Mutating a minibinder against the putative acetyltransferase YdaF

The target is the putative ribosomal N-acetyltransferase YdaF from an unclassified Pelotomaculum: MMFSIEGFKLRQIEKSDLEKILNWRNSDRIRANMFSDHIITMEEHLAWYQRIKQAQNVRCNIFEYNKEPIGLVNFTEIDRKNSICFWGFYLGESKMLGTGLIMGYLGLNYAFNIVDIRKVYGQVFAFNLHSVNFFKKLGFMEEGRFRKHVIKNGVPEDVIFFGLFKEEWNRKKVALEKIVFEDNHS

The starting binder is a 63-residue miniprotein: MRFSELSEEEKEKIRKQIEEFKELFAEGRFEEAIAKFSKDKKFLKGFAMLDEDEGGLIYSKKD

A model of the two together, with the target as the first chain:
Amino acid sequence: MMFSIEGFKLRQIEKSDLEKILNWRNSDRIRANMFSDHIITMEEHLAWYQRIKQAQNVRCNIFEYNKEPIGLVNFTEIDRKNSICFWGFYLGESKMLGTGLIMGYLGLNYAFNIVDIRKVYGQVFAFNLHSVNFFKKLGFMEEGRFRKHVIKNGVPEDVIFFGLFKEEWNRKKVALEKIVFEDNHS
Amino acid sequence: MRFSELSEEEKEKIRKQIEEFKELFAEGRFEEAIAKFSKDKKFLKGFAMLDEDEGGLIYSKKD
Repeated sequence: MMFSIEGFKLRQIEKSDLEKILNWRNSDRIRANMFSDHIITMEEHLAWYQRIKQAQNVRCNIFEYNKEPIGLVNFTEIDRKNSICFWGFYLGESKMLGTGLIMGYLGLNYAFNIVDIRKVYGQVFAFNLHSVNFFKKLGFMEEGRFRKHVIKNGVPEDVIFFGLFKEEWNRKKVALEKIVFEDNHS
Repeated sequence: MRFSELSEEEKEKIRKQIEEFKELFAEGRFEEAIAKFSKDKKFLKGFAMLDEDEGGLIYSKKD
């Protein structure tokens, strides 16, 4: 069985998205897995938007289905000298289960083809087992586990670092396409 | 939700298949992964939904 990509896209964040993104980010589900415990105010959120709008080392995208925002995919710390960047992502709502793989597929295509870097890497709390599995499903390789690296709710937590090269993604995405994604010609 | 409707036996089989998929991908054995998992509808459903259904949202973000 394959999943259809039709109707899904990434687009640049707009000011009209900010209330929805703030509500997602402040929800217990999403905030529990962020490095910061802080509840974000709209004033802080607007300041963040103005910063990223002018920044050359950030690309912030909305993942949407038929114009409905359902997630967020960010590329940060874009380093042109080393041709690498961090990525971050979440599904804001659970309207359509199974869309995470589509989000990751579109996100990595954007990173390697539009941002045009050679390596994407990410970091995730070791207790976030579902995201750890998500990285591995997309073909990321674990590059390190940093013991008790970030204090979260007063508890020092392990952080896992993952990396993926453009040439690895180009091979792995073909396999994922054949296994998971719908062939529109069949 | 739809994954949660499977029996515990079916769920465990899918978890093992997902582990095998991850190993094949890590080792670069893509043709073997395609041969084993392409057109397996229960695997694909679990593969796409397991982590979202059991744990909710997928997260990796630094503010």

The site takes in the target's helical stretches from His130 to Lys137 and Arg171 to Val180, a strand and loop from Phe86 to Gly98, and the N-terminus. The binder meets it with three helices and a C-terminal loop. All structures and outcomes here are computed, not measured. Each round is compared with the reference, the best design up to that point.

What does A26S do in round 1, where the binder's Ala26, in helix 1, rests against the target's Met141? It is predicted to be harmless and is not kept. Serine only grazes Met141, so this small contact probably contributes little.

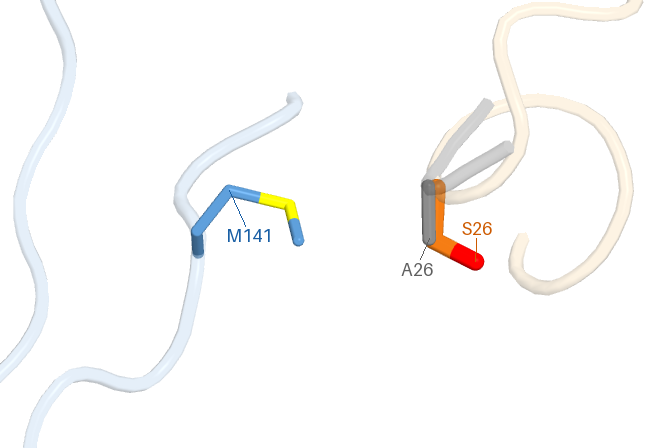
A26S beside the target's Met141, with the old side chain gray, the new one orange and target residues blue. These views use one predicted model apiece and draw its polar contacts as dashes; the discussion ignores those that don't recur across predictions.

How does L57F fare in round 2, given that the binder's loop residue Leu57 only brushes the target's Arg29, Ile30 and Leu91? The variant ranks better and becomes the reference. Phe57 settles against Arg29 and Leu91, and its broad ring probably fills space that leucine left open.

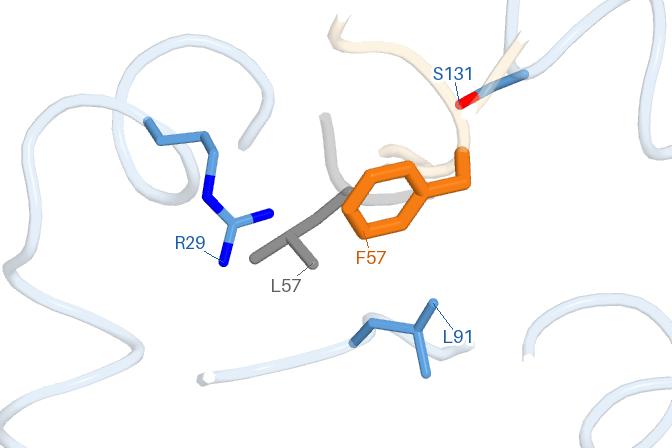
L57F with the target's Arg29, Leu91 and Ser131.

Round 3 tries M49F+E52Y in helix 3. The binder's Met49 lies against the target's Leu97, while Glu52 touches Leu91 and hydrogen-bonds to the backbone of Gly98 and Gly100. What happens with aromatic rings here? The pair is predicted to be very harmful, and no reliable pose emerges. Tyrosine probably cannot replace a carboxylate nestled against backbone, though either mutation could be responsible.

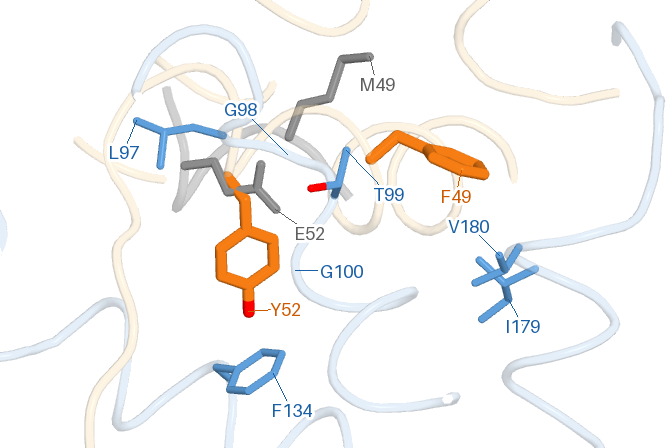
M49F+E52Y near the target's Leu97, Gly98 and Gly100.

In round 4, what follows from F47L? The binder's Phe47, in helix 3, sits among the target's Leu101, Lys137, Leu176 and Val180, and its backbone hydrogen-bonds to Lys137. The variant ranks far worse and cannot be placed with confidence. Leucine is also hydrophobic, so this pocket seems to need the ring's size and shape.

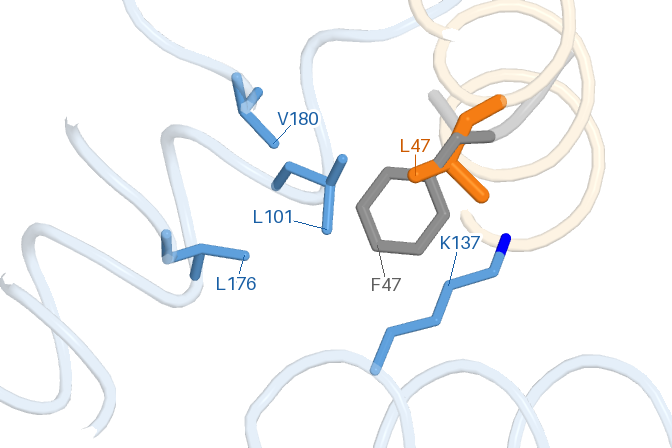
F47L among the target's Leu101, Lys137, Leu176 and Val180.

What about D51E+F57P in round 5? The binder's Asp51, in helix 3, hydrogen-bonds to the target's His130 and Asn133 and forms a salt bridge with Lys137; Phe57 leans on Arg29 and Leu91. This is a far poorer predicted binder, with no dependable pose. Glutamate's extra carbon may misalign the polar network, and proline removes the ring while constraining the loop, but the two effects cannot be separated.

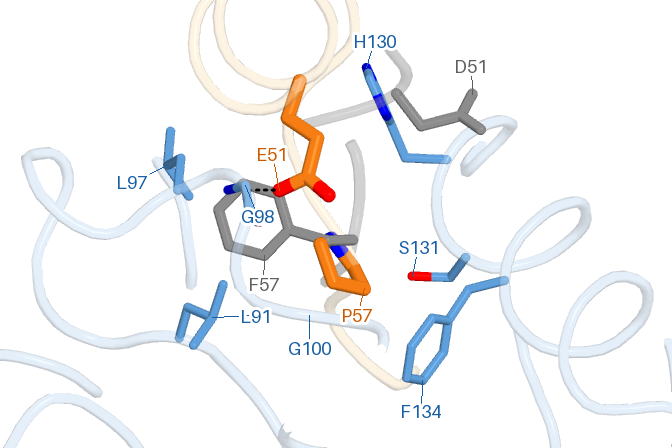
D51E+F57P near the target's Leu91, His130 and Ser131.

The binder's Phe37, in helix 2, makes only glancing contact with the target's Ile179. How does F37L rank in round 6? It ranks far worse, leaving the pose uncertain. Target contacts do not explain this; the ring may instead support the binder's own fold.

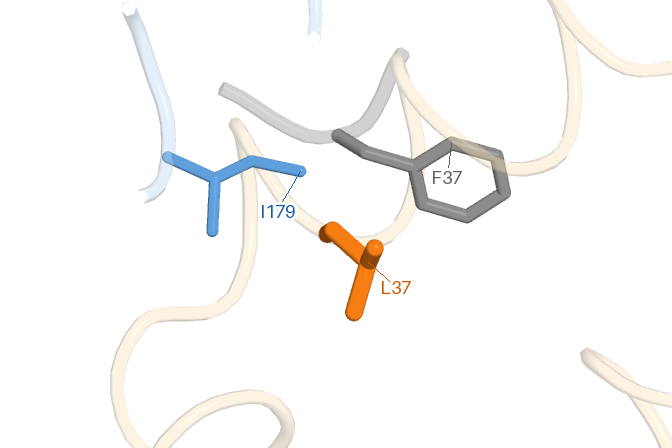
F37L beside the target's Ile179.

What comes of the loop mutations S38A+I58V in round 7? The binder's Ser38 skims the target's Lys178 and Ile179, while Ile58 touches Asn33 and makes a backbone hydrogen bond to Ser131. The pair is predicted to be harmless and is not adopted. Ala38 meets Ile179, and Val58 keeps the old contacts while adding Ile30 and a backbone bond to Asn128. Such conservative swaps apparently add little overall.

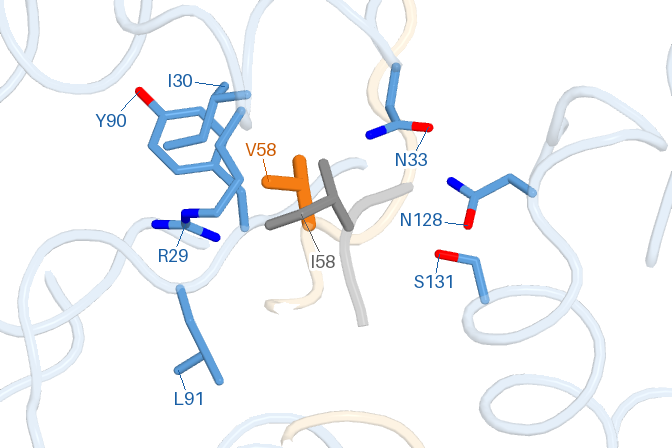
I58V with the target's Ile30, Asn33, Asn128 and Ser131.

Round 8 tries K22I+F30E. The binder's Lys22, in helix 1, hydrogen-bonds to the target's Asn133 and lies along Lys136; Phe30, in helix 2, touches Lys172 and Ala175. Which way does the ranking go? The pair is predicted to strengthen binding, and both mutations enter the reference. Ile22 lies against Asn133, Lys136 and Lys137, while Glu30 touches Arg171 and forms a salt bridge with Lys172. The binder's Phe25 also gains a backbone bond to Lys172. Removing a positive charge and adding a negative one plausibly suits this lysine-rich surface, though neither mutation is tested alone.

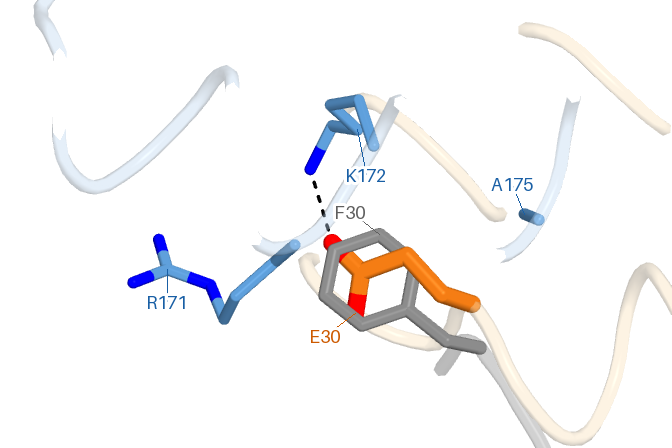
F30E with the target's Arg171, Lys172 and Ala175.

What is the effect of A48V in round 9, where the binder's Ala48, in helix 3, is just within reach of the target's Met2, Gly98 and Leu101? The ranking hardly moves, and the reference stands. Valine engages the target's Phe3, Gly98 and Val180, but the binder's Lys45 and Tyr59 lose contacts with Met2 and Tyr90, respectively, which may offset the gain.

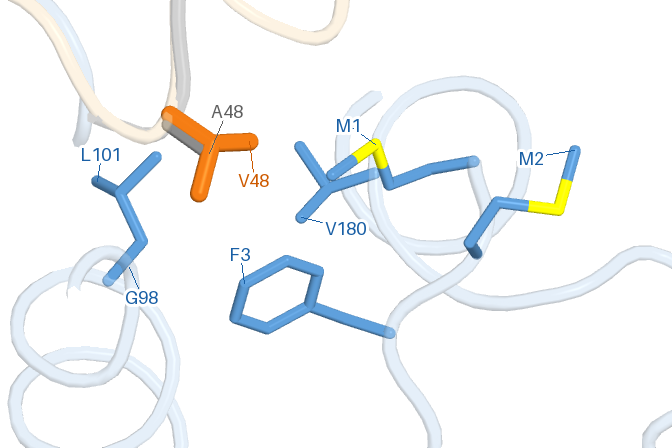
A48V near the target's Phe3, Gly98 and Val180.

Round 10 applies A26S to the updated reference, whose Ala26 still touches the target's Met141. What is the result in this setting? It is again predicted to be harmless and is left out. Serine retains the Met141 contact, suggesting that either small side chain serves.

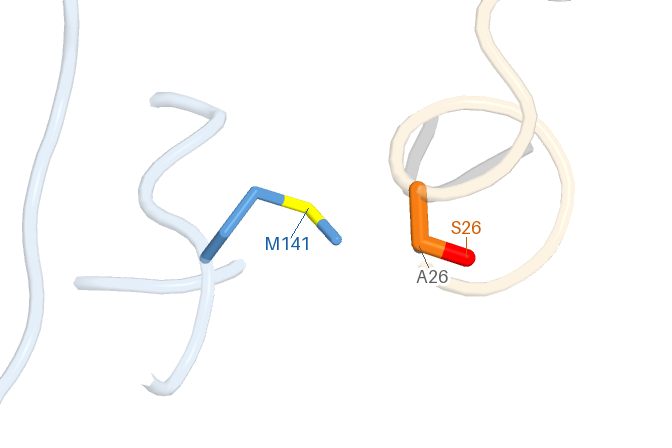
A26S next to the target's Met141.

The binder's Phe25, in helix 1, contacts the target's Lys137, Gly139, Lys172, Ala175 and Leu176, with a backbone hydrogen bond to Lys172. What does F25L do in round 11? It is predicted to weaken binding greatly. Leucine makes only faint contacts, and the salt bridge from the binder's Glu30 to Lys172 disappears. The ring probably spans the gap between the two target helices, steadying nearby interactions.

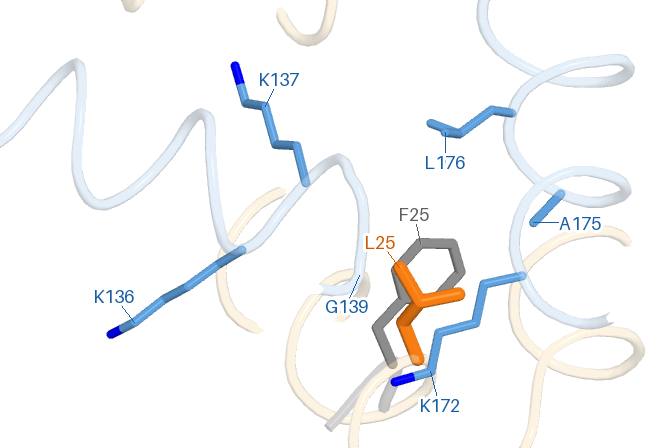
F25L among the target's Lys137, Gly139, Lys172, Ala175 and Leu176.

How does F25N+I34M compare in round 12? It replaces that same ring along with the binder's Ile34, which touches the target's Ala175 and Lys178 from helix 2. The variant ranks worse. Methionine keeps isoleucine's partners, while Asn25 hydrogen-bonds to Lys172 and the backbone of Lys136. The missing ring is the likelier cause, with the new polar bonds perhaps compensating in part.

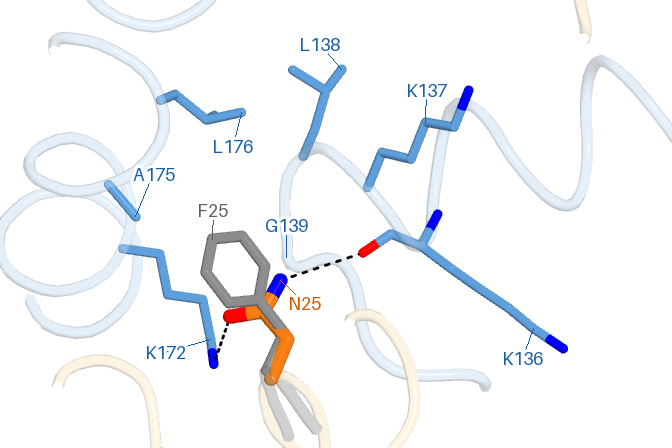
F25N near the target's Lys136, Lys137, Lys172 and Leu176.

In round 13, what is the outcome of A26S+G55D, with the binder's Ala26 against the target's Met141 and its loop residue Gly55 lightly touching His130? The variant is about as good a predicted binder as the reference, which stays. Ser26 loosens from Met141, and the backbone of Asp55 hydrogen-bonds to the target's Arg29. Gains and losses elsewhere seem to balance.

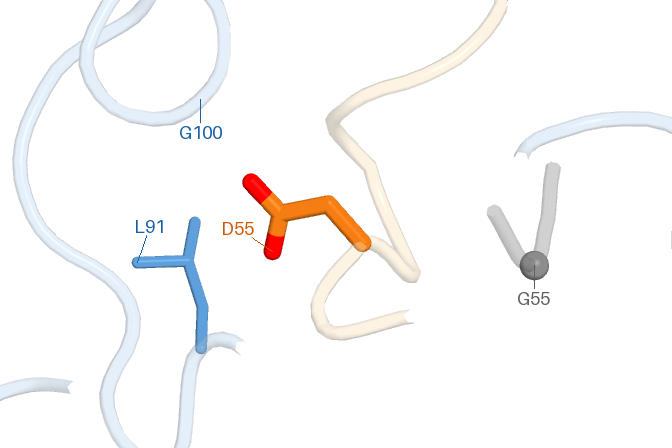
G55D with the target's Leu91 and Gly100.

Near the binder's C-terminus, Lys61 and Lys62 both lie against the target's Phe86. What does K61R+K62D bring in round 14? The mutations are predicted to be harmless and are not carried forward. Arg61 finds no lasting partner, whereas Asp62 forms a salt bridge with the target's Arg25. This tail may be mobile enough to trade one contact for another at little cost.

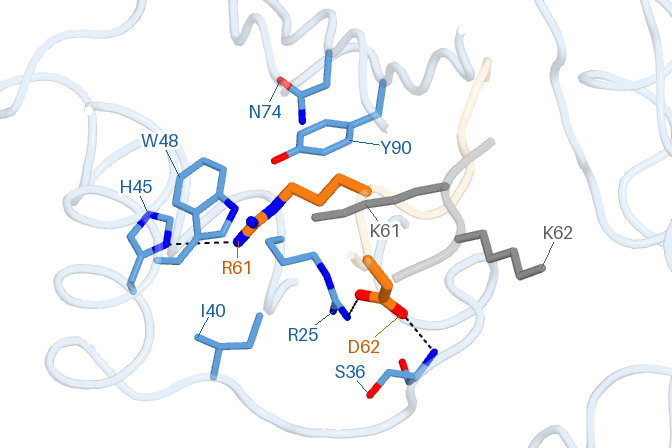
K61R+K62D near the target's Arg25, Asn74 and Tyr90.

Round 15 tries I22K+E52P. The binder's Ile22 lies against the target's Asn133, Lys136 and Lys137, and Glu52 hydrogen-bonds to the backbone of Gly98 and Gly100. Where does this variant land? It ranks far worse, without a trustworthy pose. Earlier references accommodated Lys22, so suspicion falls mainly on proline, which removes the carboxylate and may distort helix 3.

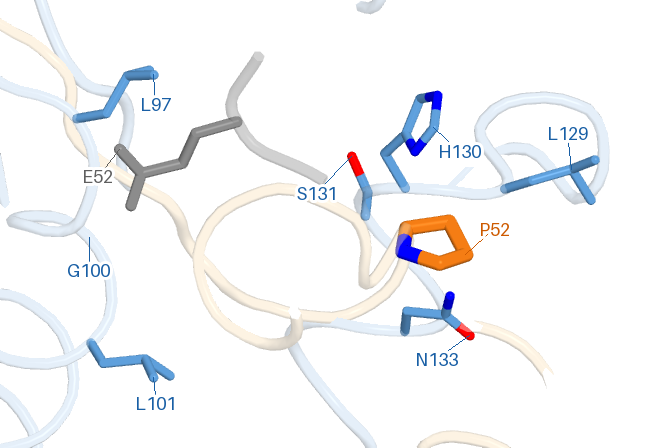
E52P near the target's Leu97, Gly100 and Leu101.

What does M49E+I58L do in round 16, where the binder's Met49 touches the target's Phe3 and Leu97, and Ile58 now sits against Phe89 and Phe134? Predicted binding is essentially unchanged, as is the reference. Glu49 still reaches Leu97, and Leu58 keeps both aromatic partners while adding Leu91. Methionine thus seems dispensable at 49, and position 58 appears to accept various aliphatic side chains.

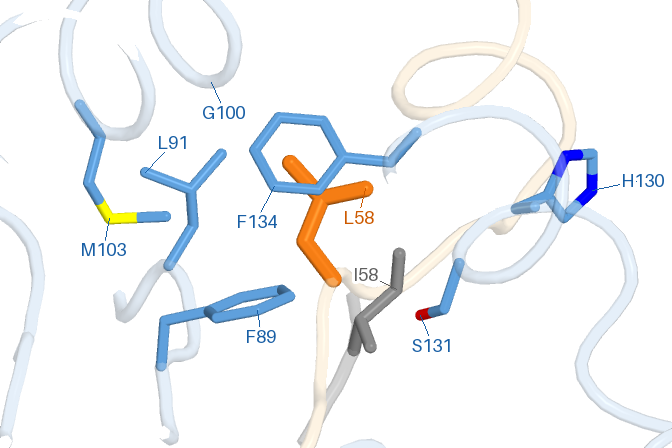
I58L with the target's Phe89, Leu91 and Phe134.

In round 17, how does A26I+K45F fare, given that the binder's Ala26 touches the target's Met141 and Lys45, in helix 3, touches Met2? The pair is predicted to be harmful and is dropped. Ile26 reaches Lys136 as well as Met141, but Phe45 has no stable target contact, and the binder's Ile22 loses Asn133. Crowding at 26 or an unpartnered ring at 45 could be to blame.

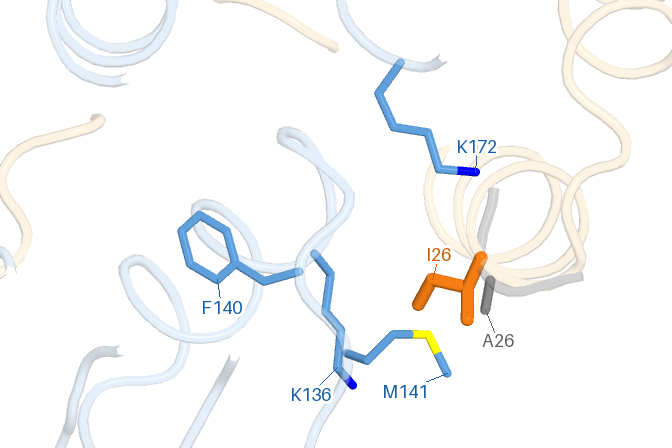
A26I near the target's Lys136 and Met141.

The best design overall is the reference from round 8, which carries K22I+F30E+L57F, ranks far better than the start and has a confidently predicted interface: MRFSELSEEEKEKIRKQIEEFIELFAEGREEEAIAKFSKDKKFLKGFAMLDEDEGGFIYSKKD

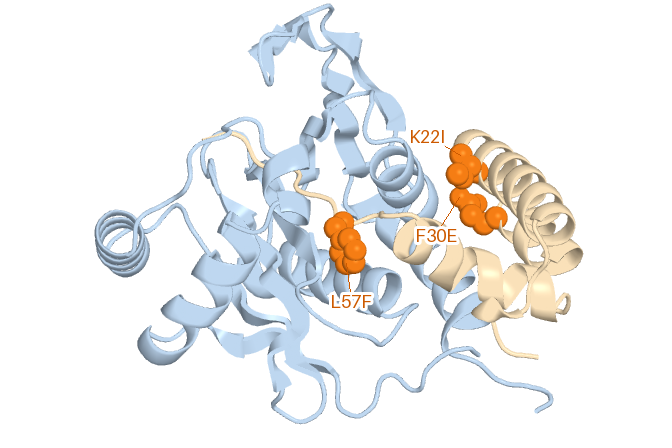
The final complex, with the target pale blue, the binder pale orange and side chains that differ from the start as orange spheres.

The predictions favor aromatic rings at binder positions 25 and 47, filling hydrophobic space around the target's Lys137 and Leu176, and at 57, against Arg29 and Leu91. They also favor keeping Phe37, perhaps for the fold. Asp51, facing the target's His130, Asn133 and Lys137, and Glu52, facing the backbone of Gly98 and Gly100, appear to supply the polar anchors, although neither was mutated alone. Along the target's basic surface, nonpolar Ile22 together with acidic Glu30 is preferred.

Binder position 26 accepts alanine or serine, and 58 accepts isoleucine, valine or leucine. Positions 38, 48, 49, 55, 61 and 62 tolerate the mutations tried, but their new contacts bring no clear predicted gain. The models argue against shrinking Phe25, Phe37 or Phe47 to leucine and, less certainly, against disturbing the acids at 51 and 52, introducing proline at 52 or 57, or combining Ile26 with Phe45.